The starting design is a 93-residue minibinder that lays its β-strands and a helix against the RGS domain of bovine Regulator of G-protein signaling 4.

Target sequence: SLENLISHECGLAAFKAFLKSEYSEENIDFWISCEEYKKIKSPSKLSPKAKKIYNEFISVQATKEVNLDSCTREETSRNMLEPTITCFDEAQRKIFNLMEKDSYRRFLKSRFYLDLV

Starting binder: MKLKKTFLKEFTGEANGNKITAYLYLEEYELDDDDEDDEDVSFLTMVIEYKDKNGEDREMMLVFAQPEKPTEKDIESFLDLAKKEYNKFRRKQ

Structure prediction before any mutation:
């Protein structure tokens, strides 16, 4: 499964390289950024890190905008007022599901996967 | 770490027949020197007061990248973006 694949460093690296070759790596980059965000231990660093992630992936000006429905965008924008460690969890879950339904299937047929196994 | 938050502008407007109020800020974070990978960062943020689909008063924040003080033209463009984002949540029939 995609969950099992990206739980390993080699699997994650291969999947990211595949998406990079398709010019569609914003979804995995967002997912990775959210995982790193959740490891932050210093409360004073949460807000600026959350805002960097929002600006890179969610903002209307985002250079790597991920595709989120309007309801999730609203909820995430409301979370930016006082970001918590869980503020991206719903968005992260939805982006994971998008990758699983689409990109993962192509990855399994790609040289990137075949070279991994 | 030190946050400096500067109020820039308040405006009111209408979207889909509903009144919205928005506040634009420049937020500047000066991170501690002890973190080698940390960088000073700044953001333009807009806090929007609106009513949700259930009629409850809500606030949300839009975040924009702006490393330096915005011009009047920049501010106007952010106002347009705020109205567009609100309209996605409260589409007119």

On the binder's fourth strand, M60 rests against target S77 and R78, M61 against target K51, M80 and L81, and V63 against target K51 and Y54. Binder E27 and Y29 make polar contacts with target K51, an acidic loop reaches target K45, and the helix lies along target V60, Q61, R73 and E74. Below, residues belong to the binder unless marked as the target's. All structures and effects on binding are calculated, and none is measured.

The first design carries Y29→S, D35→Q and E59→M, and it is a far poorer predicted binder. In the starting design, Y29 hydrogen-bonds to target S47 and K51 and leans on target P48, while D35 pairs with target K45. Serine lacks the ring's reach and glutamine lacks the charge, so either loss could matter. However, the mutant cannot be placed reliably on the target, and the three effects cannot be separated. The starting design remains the template, the best design so far.

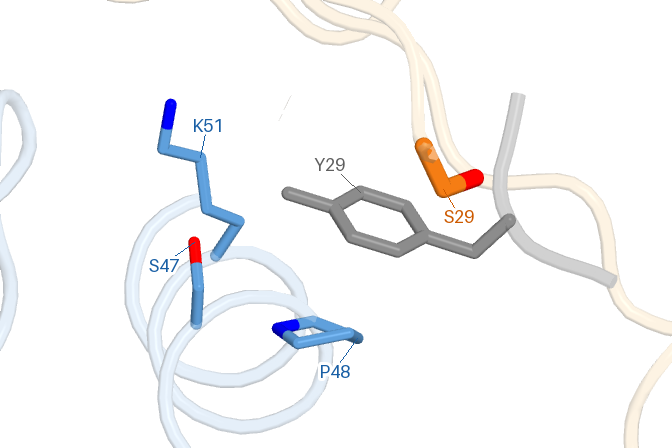
Y29→S beside target S47, P48 and K51, with the old side chain gray, the new one orange and target residues blue. The close-ups each come from a single predicted structure, whose polar contacts are dashed; the text follows the consensus of the predictions, so the two can differ.

M61→Q alone leaves the modelled interface about as good as before. Glutamine keeps the backbone hydrogen bond to target S77 and the contact with target M80 and L81, and it hydrogen-bonds to target K51 where methionine packed against it. A flexible polar chain of similar length apparently serves equally well. The template keeps methionine.

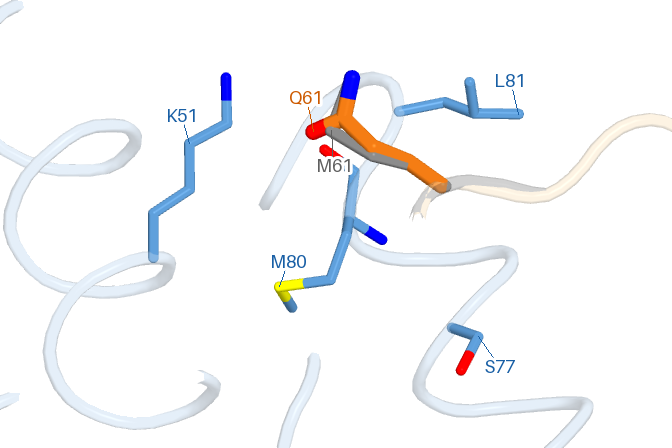
M61→Q among target K51, S77, M80 and L81.

With F64→L, L79→F and K92→S, the modelled interface improves slightly. Position 64 only grazes the target with either side chain, and position 79 makes no lasting contact. On the helix, S92 gains a hydrogen bond to target S70 that lysine did not make, a plausible contribution that is not tested alone. All three mutations enter the template.

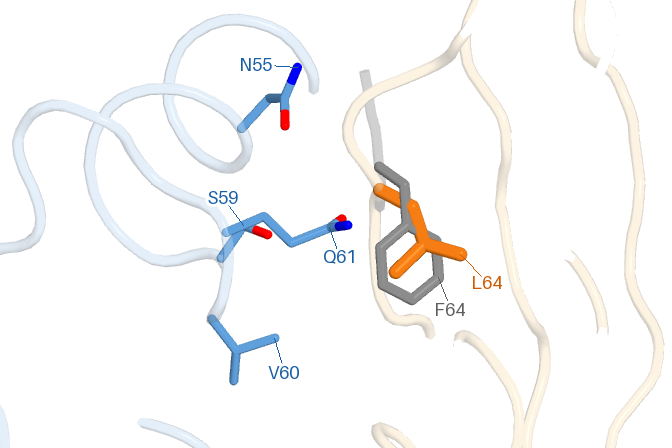
F64→L near target N55, S59, V60 and Q61.

The combination V41→I, Y50→M, M60→L and E85→W is disfavored by the calculation. Methionine gives up the hydrogen bond and packing between Y50 and target E74, and tryptophan gives up the salt bridge between E85 and target R73. L60 retains its predecessor's partners and I41 stays peripheral, so the lost polar contacts are the likelier cause.

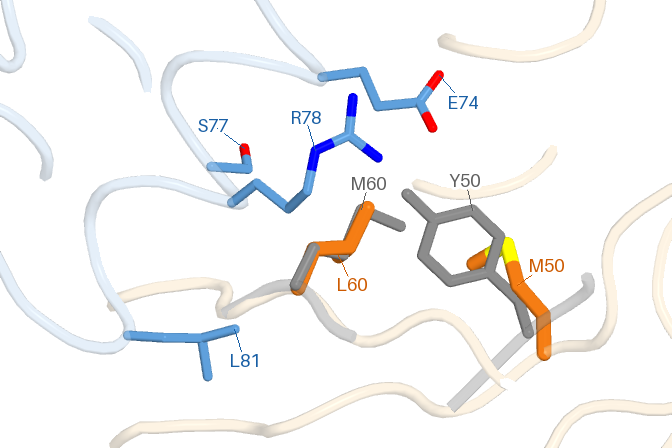
M60→L and Y50→M with target E74, S77, R78 and L81.

Next come D33→E, M61→L, V63→F and F89→Y, and the modelled interface deteriorates sharply. The binder shifts, and L61 holds only target L81, losing the backbone hydrogen bond to target S77. F63 now reaches target M80, formerly a partner of M61, while Y89 hydrogen-bonds to target E74. Added branching and bulk on the fourth strand may keep it from seating as before.

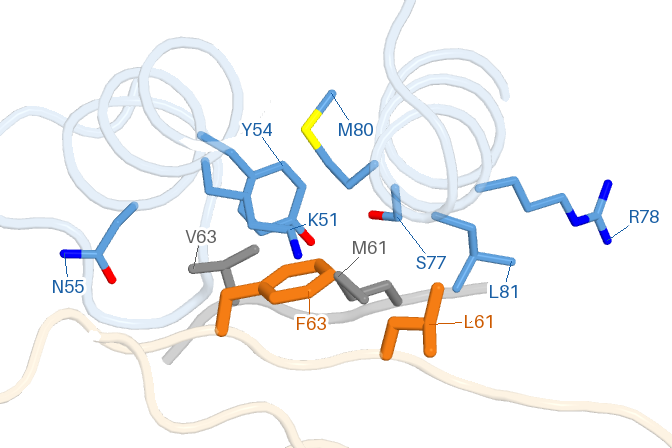
V63→F and M61→L facing target K51, Y54, S77, M80 and L81.

A design with E59→H, M60→F, M61→Q and E76→K is a much poorer predicted binder. No dependable pose emerges, so its contacts cannot be read. Three consecutive mutations fall on the strand that meets target S77, R78 and L81. Since M61→Q was tolerated alone on the earlier template, suspicion falls on the other mutations or on the combination.

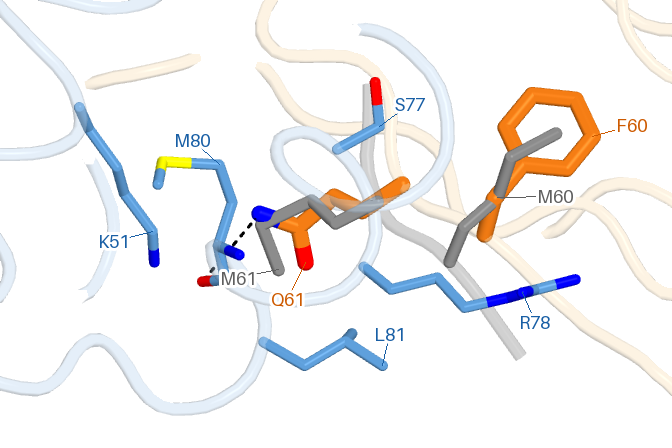
M61→Q and M60→F with target K51, S77, R78, M80 and L81.

D33→E by itself makes no appreciable difference to the calculation. Neither acid holds a steady contact, and in the same loop D37 replaces D35 as a partner of target K45, suggesting that these charges can stand in for one another. The template is unchanged.

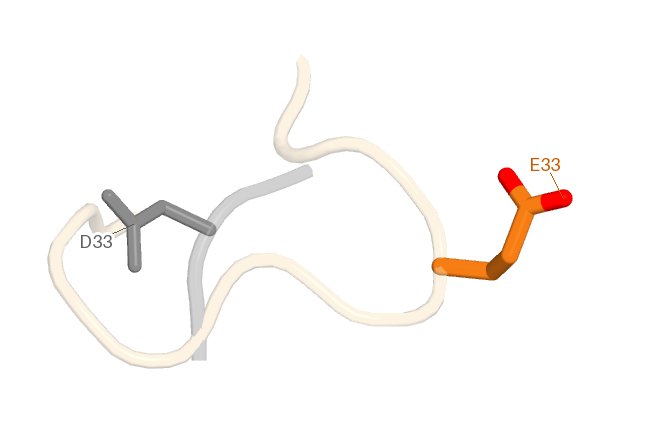
D33→E, with the old binder overlaid on the new pose and no target residue near enough to draw.

F89→N gives a better predicted binder. On the helix, phenylalanine lay against target S70, R73 and E74. Asparagine stays against the latter two and adds hydrogen bonds to target R73 and S77, while the M61 backbone gains one to target Y54. A small amide seems to suit this polar patch in this background, and the design becomes the template.

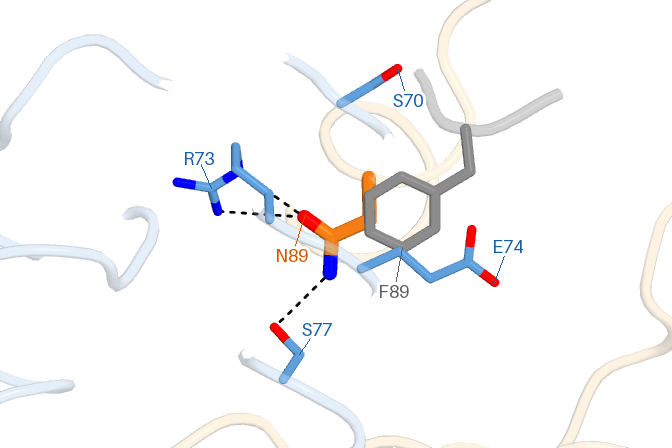
F89→N beside target S70, R73, E74 and S77.

One position along, R90→N is slightly disfavored by the calculation. Arginine forms a salt bridge with target E74, whereas the shorter, neutral asparagine scarcely reaches it. Losing that charge pair probably accounts for the small cost.

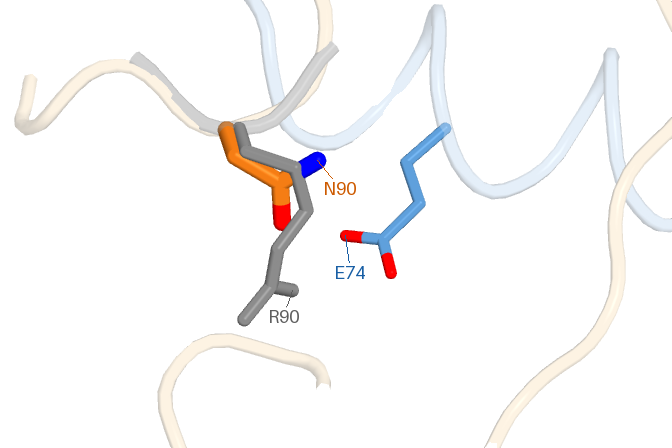
R90→N next to target E74.

When E85→R reverses a charge on the helix, the modelled interface deteriorates. In the template, E85 pairs with target R73 and hydrogen-bonds to target Y54, S77 and the backbone of target V60. Arginine finds a salt bridge to target E65, but it loses those bonds and sits near the positive target R73. The site appears to prefer an acidic hydrogen-bond acceptor.

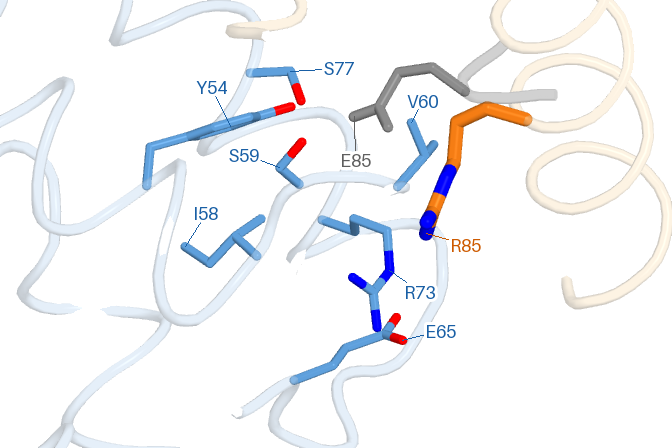
E85→R among target Y54, V60, E65, R73 and S77.

With R91→Q, predicted binding stays about level. Both side chains merely brush target S70, so there seems little to gain or lose, and the template retains arginine.

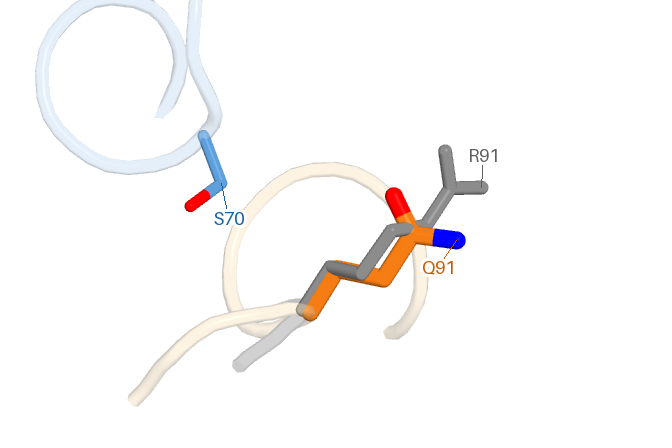
R91→Q near target S70.

Together, D35→W, M61→Y and L64→N are strongly disfavored by the calculation. W35 loses the salt bridge to target K45, and position 64 remains marginal. Y61 keeps methionine's packing partners and hydrogen-bonds to target K51, but F43, T45 and V47 on the neighboring strand each lose a contact. The ring may be propping that strand away, though its effect is not isolated.

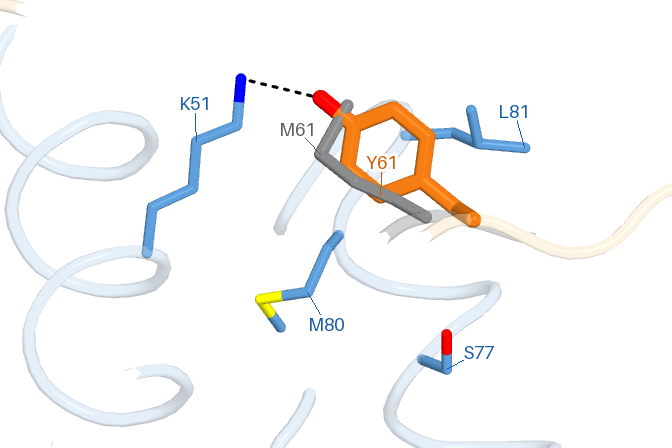
M61→Y against target K51, S77, M80 and L81.

M60→F, M61→E and N89→Y make a poorer predicted binder. F60 keeps the same partners, and E61 forms a salt bridge with target K51, but Y29 loses its hydrogen bond to that lysine. Y89 hydrogen-bonds to target S77 and no longer to target R73. Placing a charge beside the nonpolar target M80 and L81 may cost more than the salt bridge returns.

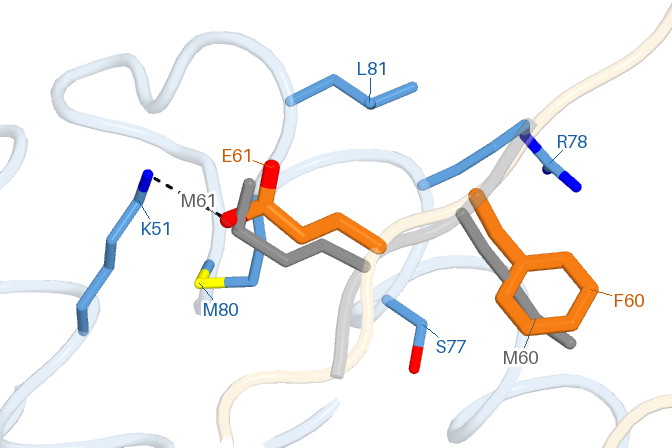
M61→E and M60→F with target K51, S77, R78, M80 and L81.

With L31→A, P67→K, K83→E and N89→F, the modelled interface improves. The first three positions have no steady target contact before or after, and the restored phenylalanine loses asparagine's contacts without making its own. The contacts do not explain the gain, but the hydrogen bonds of N89 are evidently dispensable here. All four mutations pass into the template.

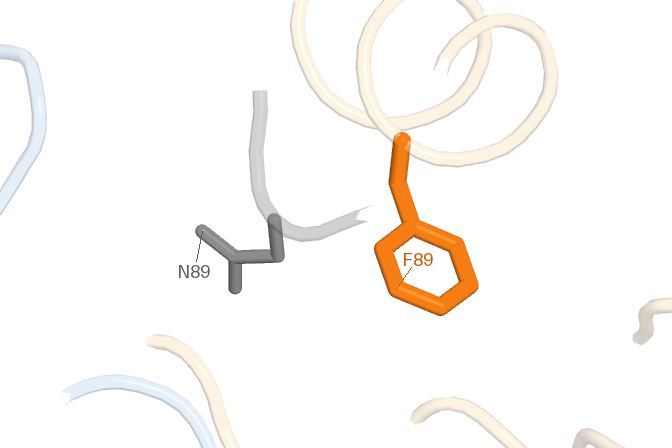
N89→F, with the old binder superposed on the new pose and no target residue within drawing range.

The set E30→I, E59→D and A65→L is neither favored nor disfavored by the calculation. D59 settles against target L81, I30 makes no lasting contact, and position 65 still only skims target N55. The added packing brings no clear benefit, and the template stands.

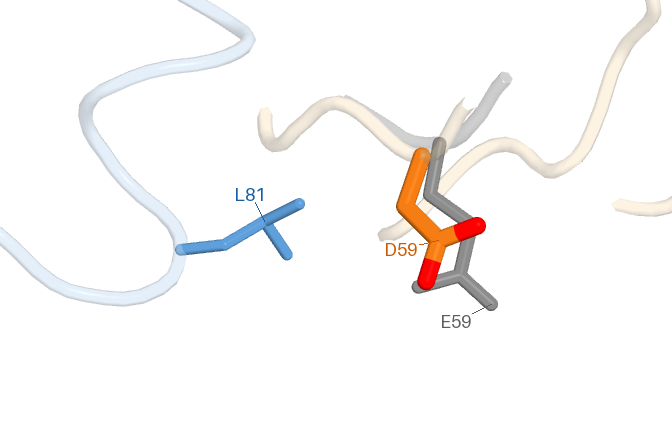
E59→D beside target L81.

E59→W leaves predicted binding essentially unchanged. Like glutamate, tryptophan makes only glancing contact with target R78 and L81, suggesting that this strand position contributes little through its side chain. The mutation is not kept.

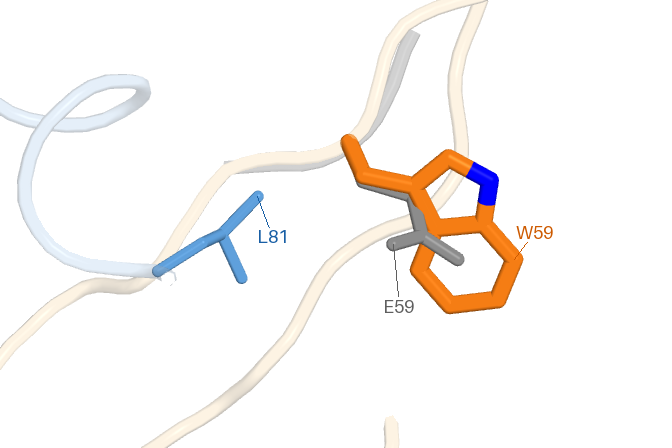
E59→W near target L81.

The best design overall carries L31→A, F64→L, P67→K, L79→F, K83→E and K92→S, with position 89 back at phenylalanine. It is a far better predicted binder than the starting design, and its interface is modelled with confidence.

Final binder: MKLKKTFLKEFTGEANGNKITAYLYLEEYEADDDDEDDEDVSFLTMVIEYKDKNGEDREMMLVLAQKEKPTEKDIESFFDLAEKEYNKFRRSQ

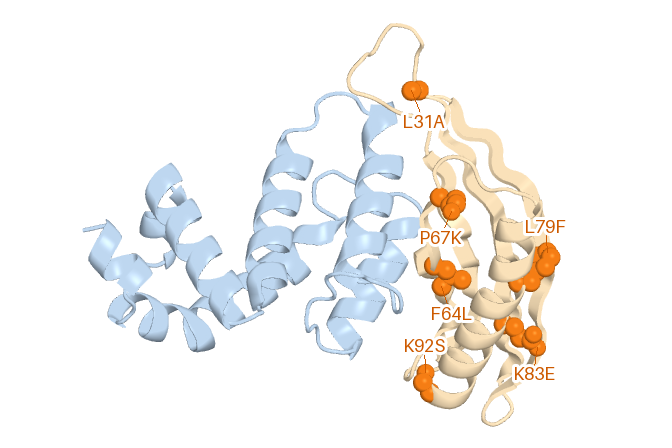
The final complex, with the target pale blue, the binder pale orange and side chains that differ from the start as orange spheres.

Against this target, the predictions favor a closely seated fourth strand, with backbone hydrogen bonds from M61 to target S77 and from V63 to target S59. Position 61 suits a flexible, neutral side chain, methionine or glutamine, across target K51, M80 and L81, flanked by methionine at 60 and a compact valine at 63. Designs with leucine, tyrosine or glutamate at 61, or phenylalanine at 60 or 63, are disfavored, although each carries other mutations too.

Around that core, the favored designs keep tyrosines at 29 and 50 for target S47, K51 and E74, and acids at 27 and in the loop for target K51 and K45. On the helix, single mutations support glutamate over arginine at 85 and, more weakly, arginine over asparagine at 90, though neither salt bridge persists in the final model. Positions 33, 59 and 91 tolerate the single changes tried, and the preference at 89 appears to depend on context. The predicted gains come from changes at or beyond the rim of the interface, with its central side chains left in place.